# Mutating a minibinder against a GIY-YIG domain protein

The target is a GIY-YIG domain-containing protein from Candidatus Magasanikbacteria.

Target sequence: MSEKNILYILQSLSHKDKFYVGITNRENERIDEHNRGQTISTKKYRPWKVIYTEEFENKSESMKREKYLKSINGYKERLEIIEKNKTK

Starting binder sequence: QFSKKDKKIFEKFENILRKDGRNMSEIEMEKLIEKYLKKNIDDPKVRDKMDDLLFQIVSDIVEAQQ

Predicted structure:
Amino acid sequence: MSEKNILYILQSLSHKDKFYVGITNRENERIDEHNRGQTISTKKYRPWKVIYTEEFENKSESMKREKYLKSINGYKERLEIIEKNKTK
Amino acid sequence: QFSKKDKKIFEKFENILRKDGRNMSEIEMEKLIEKYLKKNIDDPKVRDKMDDLLFQIVSDIVEAQQ
């Protein structure tokens, strides 16, 4: 069974201007963890919706992408992705 | 788009937060962020953009405390 290497962006449905970038190999399980309140930093902005995903060949590449989109140098692209994909 | 000046201000603060935040609560880090951004960044639109990025850094620090 091949594992996926996924970068995702969440939008808070309770705070529509709040977004979260993460990586996972188990997309559905990871999003459920956020919405069950099992991740302290995202707990107060529940519920979350996945608005964007990217798949990668290996974990190293997903980690580099995550680091870039979380950085000040990657913020322009992060906003471009969010603006294309966010709800209302 | 961030200016070179604003990037330096952000990167300096990111280093401070990653070093000192290991011993802080999430609320303490949020208060430090608010104080630092108000002191160092005049444009509220720039402060909002930096706050978006700092939320992720706080998240990393909080998760590492677990």

All structures and outcomes here are computed rather than measured, with each effect judged by comparing predicted interfaces.

## 1. Gln56Met

Predicted affinity decreases with Gln56Met, so the starting sequence remains the working design. Gln56, in the binder's third helix, lies against target Tyr20, Val21 and Lys70 and hydrogen-bonds to the Val21 backbone. Methionine reaches target Arg78 but gives up Tyr20 and the hydrogen bond, which suggests that this stretch of backbone needs a polar partner.

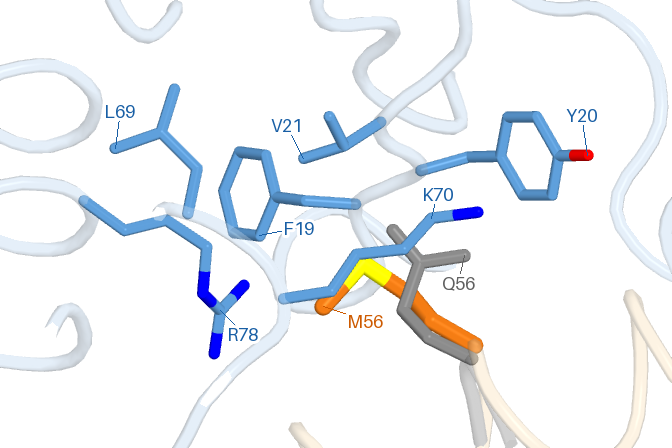
Gln56Met, with the old side chain in gray, the new one in orange and target residues, including Tyr20, Val21 and Lys70, in blue. Only one of the repeated predictions is pictured each time, with dashes for its possible hydrogen bonds; only those that persist from model to model count as bonds in the text.

## 2. Lys49Tyr

Lys49Tyr leaves computed binding about the same and is not kept. Either side chain rests against target Tyr75 from helix 3, and pairing one aromatic ring with another brings no evident advantage.

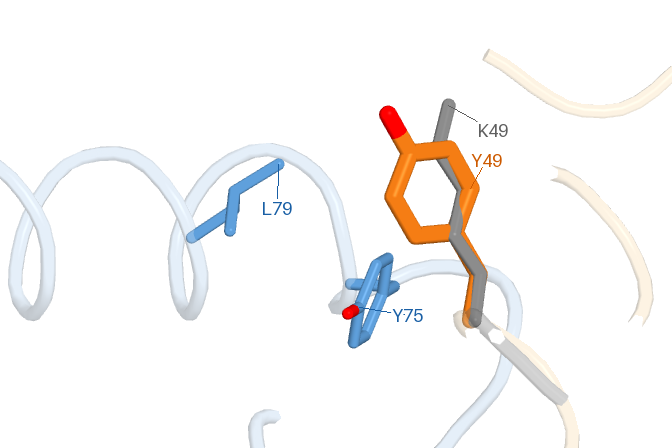
Lys49Tyr beside target Tyr75 and Leu79.

## 3. Phe55Asn

Phe55Asn scores far below the working design. The phenylalanine extends from helix 3 to target Lys18, Tyr20 and Tyr45, whereas asparagine finds no lasting partner. Binder Asp52 also loses its hydrogen bond to target Tyr75. A small amide probably cannot cover this largely aromatic surface as a ring does.

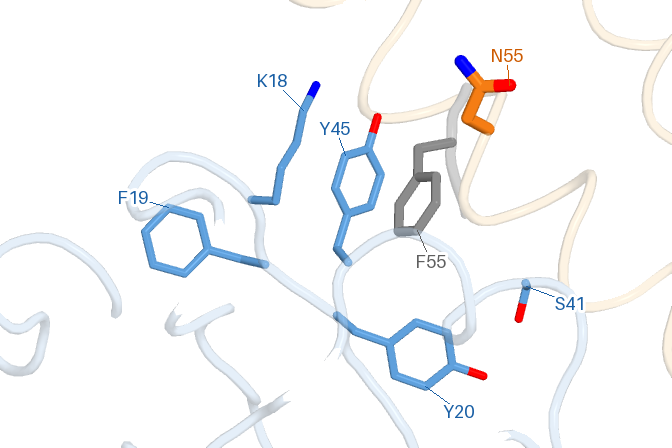
Phe55Asn with target Lys18, Tyr20 and Tyr45.

## 4. Gln56Asn

Predicted affinity increases with Gln56Asn, which enters the working design. Shorter by one carbon, asparagine keeps the contacts with target Tyr20, Val21 and Lys70, including the backbone hydrogen bond, and adds a hydrogen bond to target Arg78. Binder Phe55 also meets target Trp48, though it did so with Gln56Met too. The likelier explanation is that the shorter amide fits its polar partners better.

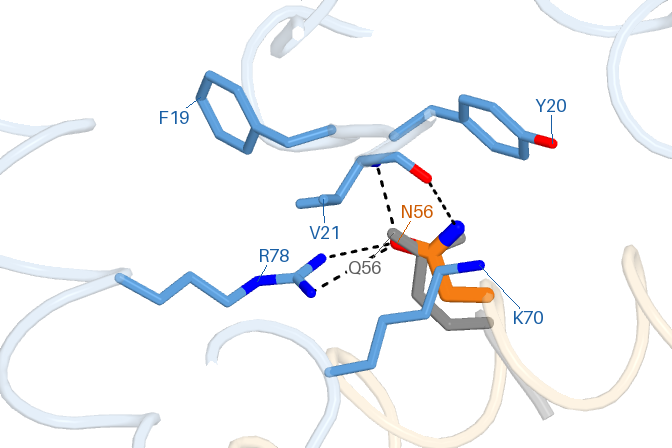
Gln56Asn among target Tyr20, Val21, Lys70 and Arg78.

## 5. Met50Ala

Computed binding goes down sharply with Met50Ala, and methionine stays. This helix 3 residue only grazes target Ile72, and alanine makes no consistent contact. So small a loss does not explain the result. Methionine may support the binder's own helix packing.

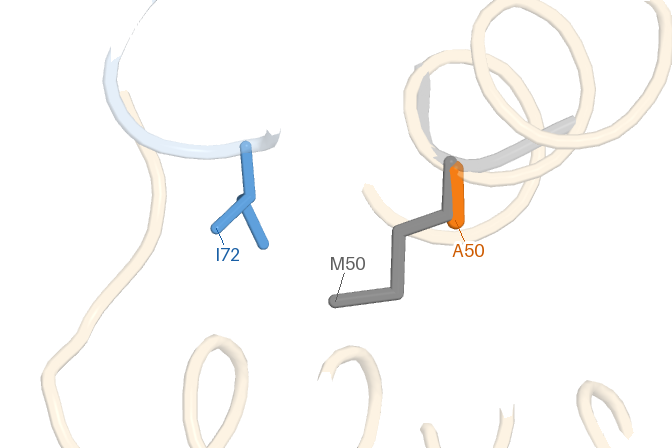
Met50Ala near target Ile72.

## 6. Val62Ala

Val62Ala is favored by the calculation and is carried forward. Near the end of helix 3, valine touches target Ile40, while alanine sits against Thr39. Binder Glu26, in helix 2, now lies against target Ile40 and hydrogen-bonds to the backbone of Ile40 and Ser41.

The salt bridge from binder Glu30 to target Lys44 disappears, as does the contact of binder Phe55 with target Lys18. Removing bulk plausibly lets the helices settle differently, so a mutation's benefit can arise at another residue.

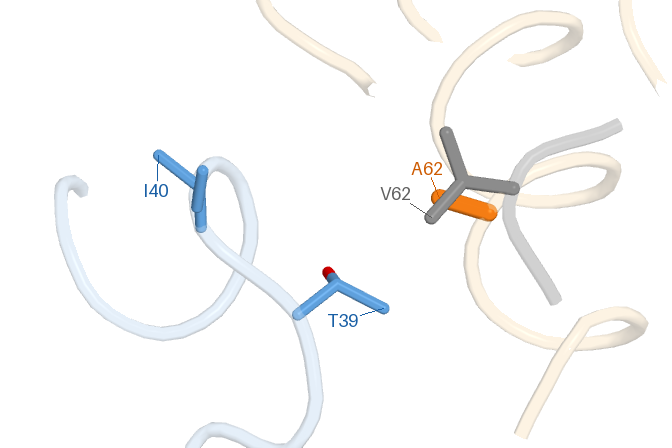
Val62Ala next to target Thr39 and Ile40.

## 7. Leu53Tyr

With Leu53Tyr, predicted binding is much weaker, and the mutation is dropped. Leu53 in helix 3 nestles among target Lys70, Ser71, Ile72, Tyr75 and Arg78. The tyrosine variant cannot be placed reliably, so its contacts are unknown. The ring may be too large for this enclosed spot.

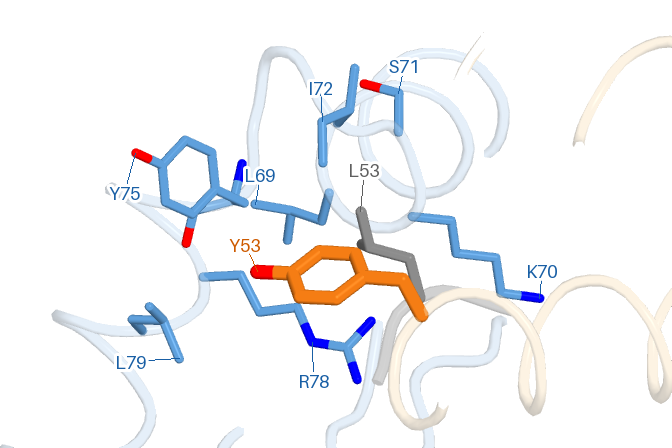
Leu53Tyr with target Lys70, Ser71, Ile72, Tyr75 and Arg78.

## 8. Ser59Trp

Computed binding goes up with Ser59Trp, and the working design adopts it. Serine, in helix 3, touches target Tyr20 and hydrogen-bonds to Ser41. Tryptophan gives up that bond but spreads across target Leu10, Tyr20, His34, Ser41, Thr42 and Trp48, apparently filling a partly aromatic hollow.

Nearby contacts shift as well. Binder Asn56 gains a hydrogen bond to the target Phe19 backbone, the backbone of binder Asp52 bonds to target Arg78, and binder Glu63 no longer sits near the like-charged target Glu33. These changes may contribute.

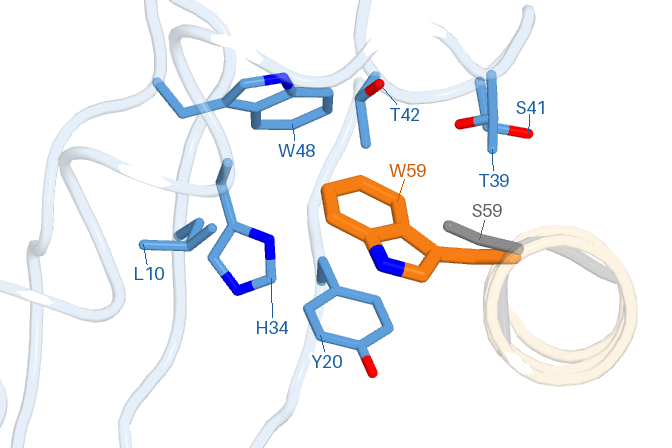
Ser59Trp among target Leu10, Tyr20, His34, Ser41, Thr42 and Trp48.

## 9. Phe55Ile

Phe55Ile is disfavored by the calculation and set aside. In the working design, Phe55 now lies against target Ser41, Tyr45 and Trp48, and isoleucine holds none of them steadily. Other contacts rearrange, with binder Lys7 losing its hydrogen bond to target Asn73. Taken with Phe55Asn, this suggests that the site needs the reach and flat face of a ring as well as hydrophobicity.

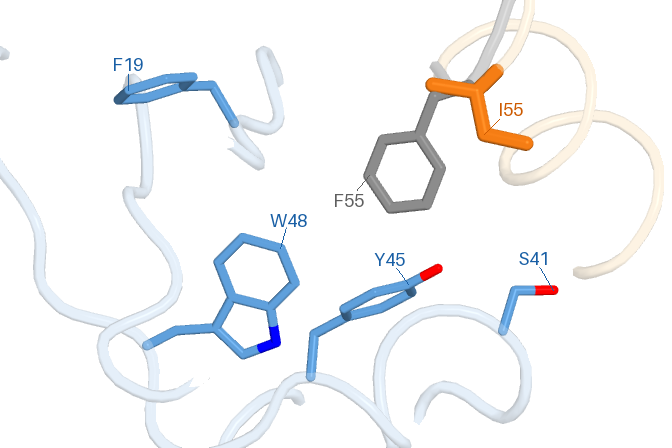
Phe55Ile beside target Ser41, Tyr45 and Trp48.

## 10. Trp59Gln

Predicted affinity decreases steeply with Trp59Gln, so tryptophan is retained. Glutamine still touches target Tyr20 and Ser41, with a backbone hydrogen bond to the latter, but loses Leu10, His34, Thr42 and Trp48. Binder Glu26 also loses its bond to the target Ile40 backbone. Like serine, glutamine seems unable to make up through hydrogen bonding for the broad surface of an indole ring.

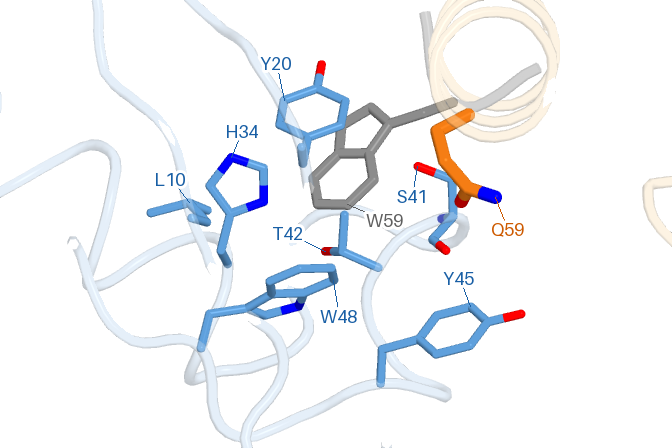
Trp59Gln with target Leu10, Tyr20, His34, Ser41 and Trp48.

## 11. Glu11Met

Glu11Met scores level with the working design and is not adopted. Both residues touch target Ile72 from helix 1. The carbon portion of glutamate may already supply what packing is available here.

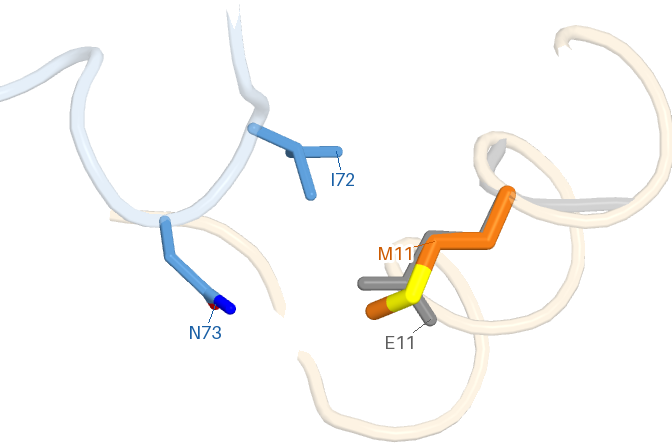
Glu11Met near target Ile72 and Asn73.

## 12. Glu63Ile

Predicted affinity is essentially unchanged by Glu63Ile, and glutamate stays. Its salt bridge from helix 3 to target Arg30 gives way to glancing contacts with Arg30 and Thr39. The bridge seems to add little overall, as is common when water competes for the charges.

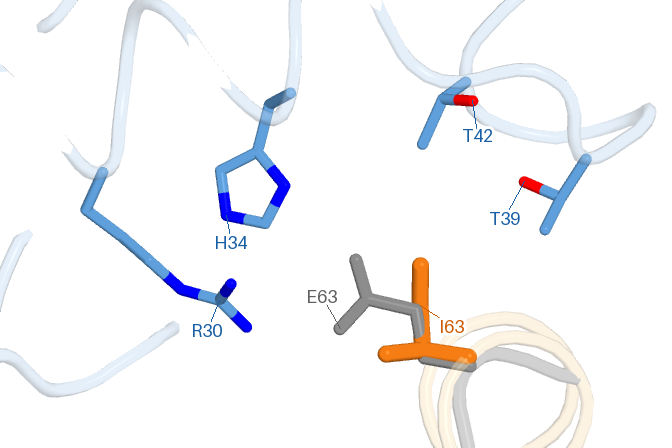
Glu63Ile beside target Arg30 and Thr39.

## 13. Gln66Met

The calculation is indifferent to Gln66Met, so the working design stands. The binder's last residue touches target Thr39 in either form. Chain ends are often mobile, which may explain the tolerance.

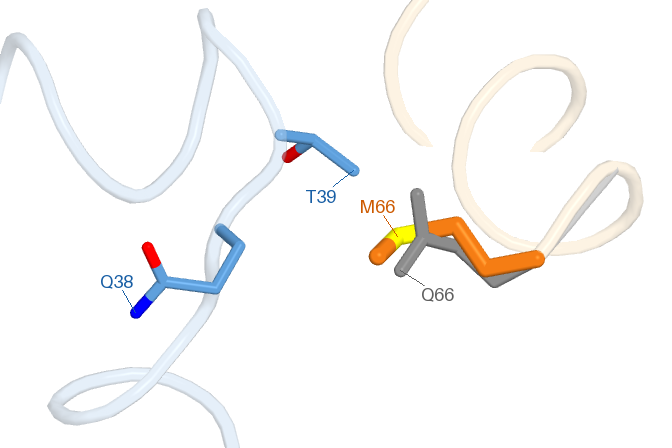
Gln66Met next to target Gln38 and Thr39.

## 14. Phe10Leu

Phe10Leu makes predicted binding weaker and is discarded. Leucine preserves the contact from helix 1 to target Ile72, but the losses appear elsewhere: binder Glu11 leaves Ile72, and binder Leu53 and Asn56 both let go of target Arg78. The larger ring may help position helices 1 and 3 together, though no single lost contact can be blamed.

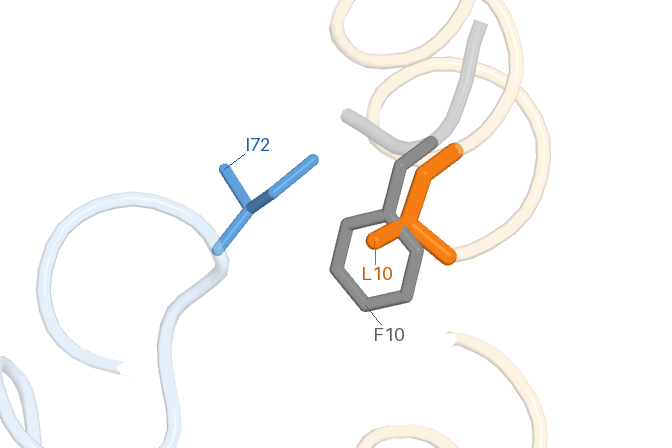
Phe10Leu with target Ile72.

## 15. Asn56Asp

Computed binding holds steady with Asn56Asp, and asparagine remains. Aspartate keeps the hydrogen bond to the target Val21 backbone and forms a salt bridge with Arg78, but loses the bond to the Phe19 backbone. Binder Asp52 and Leu53 also lose contacts with target Arg78. Gains and losses plausibly cancel, leaving either short polar residue suitable.

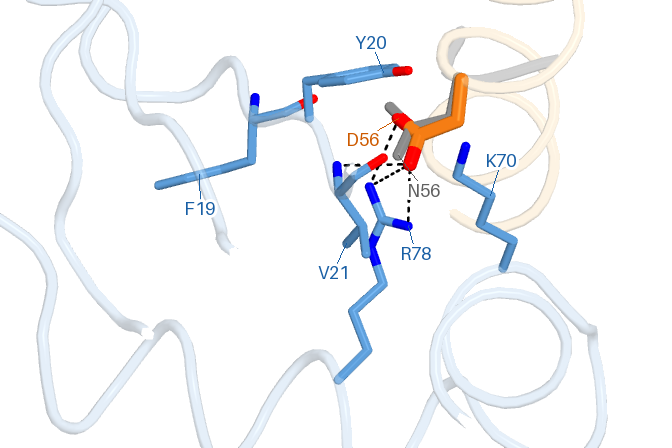
Asn56Asp among target Phe19, Val21, Lys70 and Arg78.

## 16. Ile27Phe

Ile27Phe is neither favored nor disfavored by the calculation and is left out. Isoleucine in helix 2 rests on target Ile40, which phenylalanine only brushes. Close packing at this position appears to matter little.

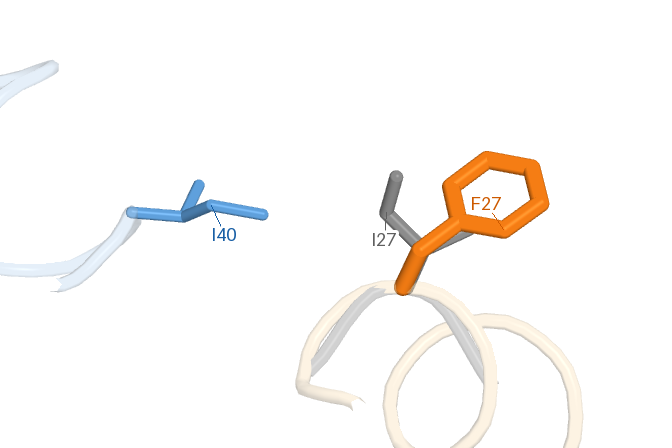
Ile27Phe near target Ile40.

## 17. Glu26Lys

The charge reversal Glu26Lys scores below the working design. Glutamate lies along target Thr39 and Ile40, hydrogen-bonding to the backbone of Ile40 and Ser41 and to the Ser41 side chain. Lysine merely touches Ser41, and binder Ile27, Phe55 and Asp60 lose some packing too. A carboxylate accepts hydrogen bonds from backbone amides, while a lysine ammonium group cannot, which likely accounts for the drop.

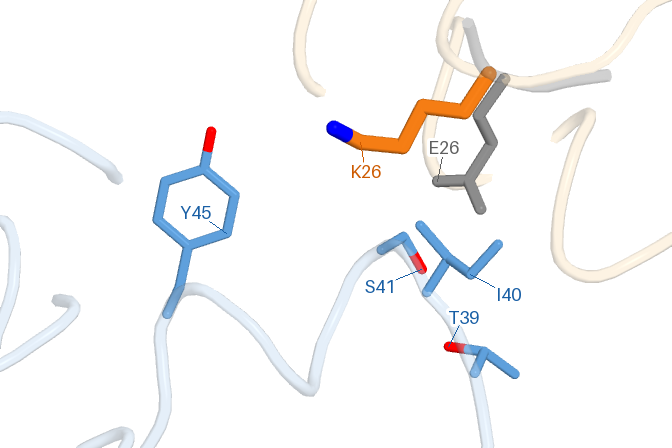
Glu26Lys beside target Thr39, Ile40 and Ser41.

## 18. Leu53Ile

Predicted binding is about as strong with Leu53Ile, and leucine is kept. Isoleucine holds on to target Ile72 and Tyr75 but not Lys70, Ser71 or Arg78, and binder Asn56 loses its hydrogen bond to Arg78. The hydrophobic contacts with Ile72 and Tyr75 therefore look like the important ones, while the Arg78 bond seems dispensable here.

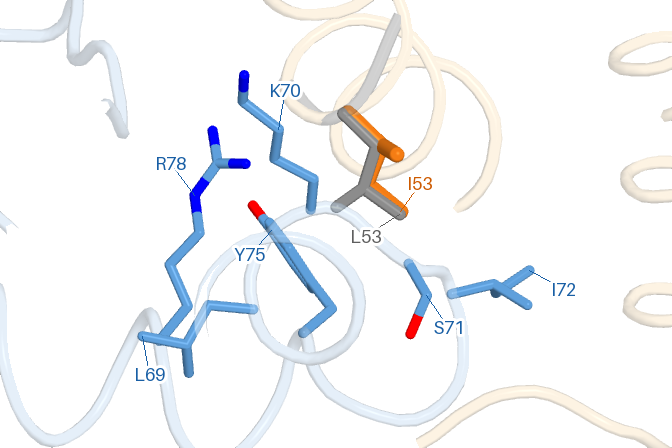
Leu53Ile with target Lys70, Ile72, Tyr75 and Arg78.

## 19. Leu53Arg

Leu53Arg is strongly disfavored by the calculation and is not taken up. Arginine touches target Tyr75 and Arg78 but loses Ile72 and brings its positive charge close to that of Arg78. Binder Asp52 also loses its hold on both Tyr75 and Arg78. Repulsion and lost hydrophobic packing probably combine at a site that seems to prefer a compact aliphatic residue.

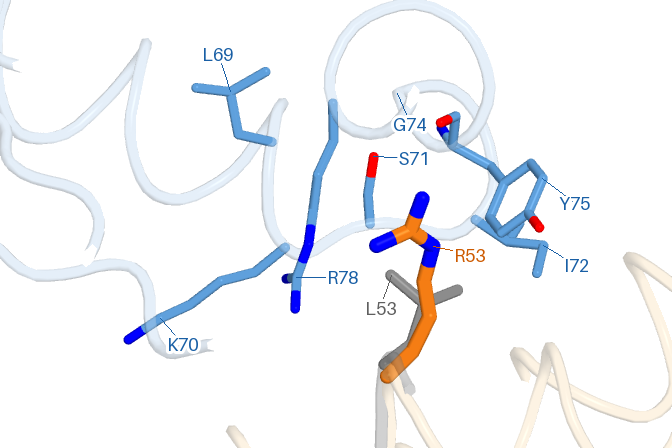
Leu53Arg among target Ile72, Tyr75 and Arg78.

## The final design and what this target wants

The best design carries Gln56Asn, Ser59Trp and Val62Ala, and its predicted binding is far stronger than that of the starting binder. Its interface is modelled with confidence.

Final binder sequence: QFSKKDKKIFEKFENILRKDGRNMSEIEMEKLIEKYLKKNIDDPKVRDKMDDLLFNIVWDIAEAQQ

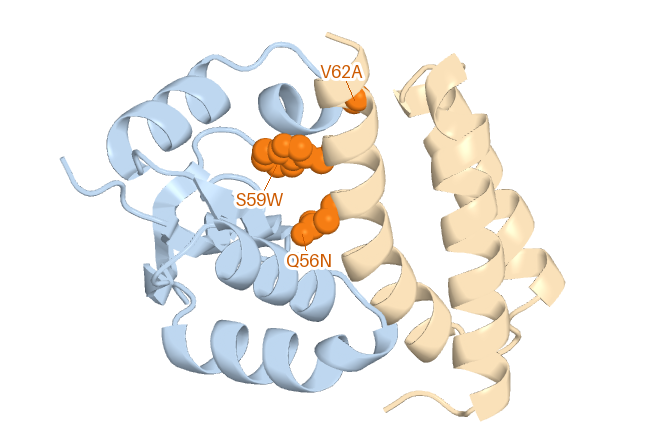
The final complex, with the target in pale blue, the binder in pale orange and the side chains that differ from the start as orange spheres.

The predictions favor an interface carried mainly by binder helix 3. Position 59 does best with tryptophan, spanning the hollow around target Tyr20, His34 and Trp48, and position 55 with an aromatic ring against target Tyr45 and Trp48. Position 53 suits leucine or isoleucine against target Ile72 and Tyr75. Position 56 suits asparagine or aspartate, short polar residues that bond to the target Val21 backbone.

Around this core, the calculation prefers a small residue at binder position 62, a hydrogen-bond acceptor such as glutamate at 26 facing target Ile40 and Ser41, and phenylalanine at 10. It also favors keeping Met50, despite its scant contact with the target. Binder positions 11, 27, 49, 63 and 66 each tolerate the one substitution tried.

The changes to avoid, according to the predictions, are tyrosine or arginine at 53, loss of the rings at 10, 55 or 59, a nonpolar residue at 56, lysine at 26 and alanine at 50.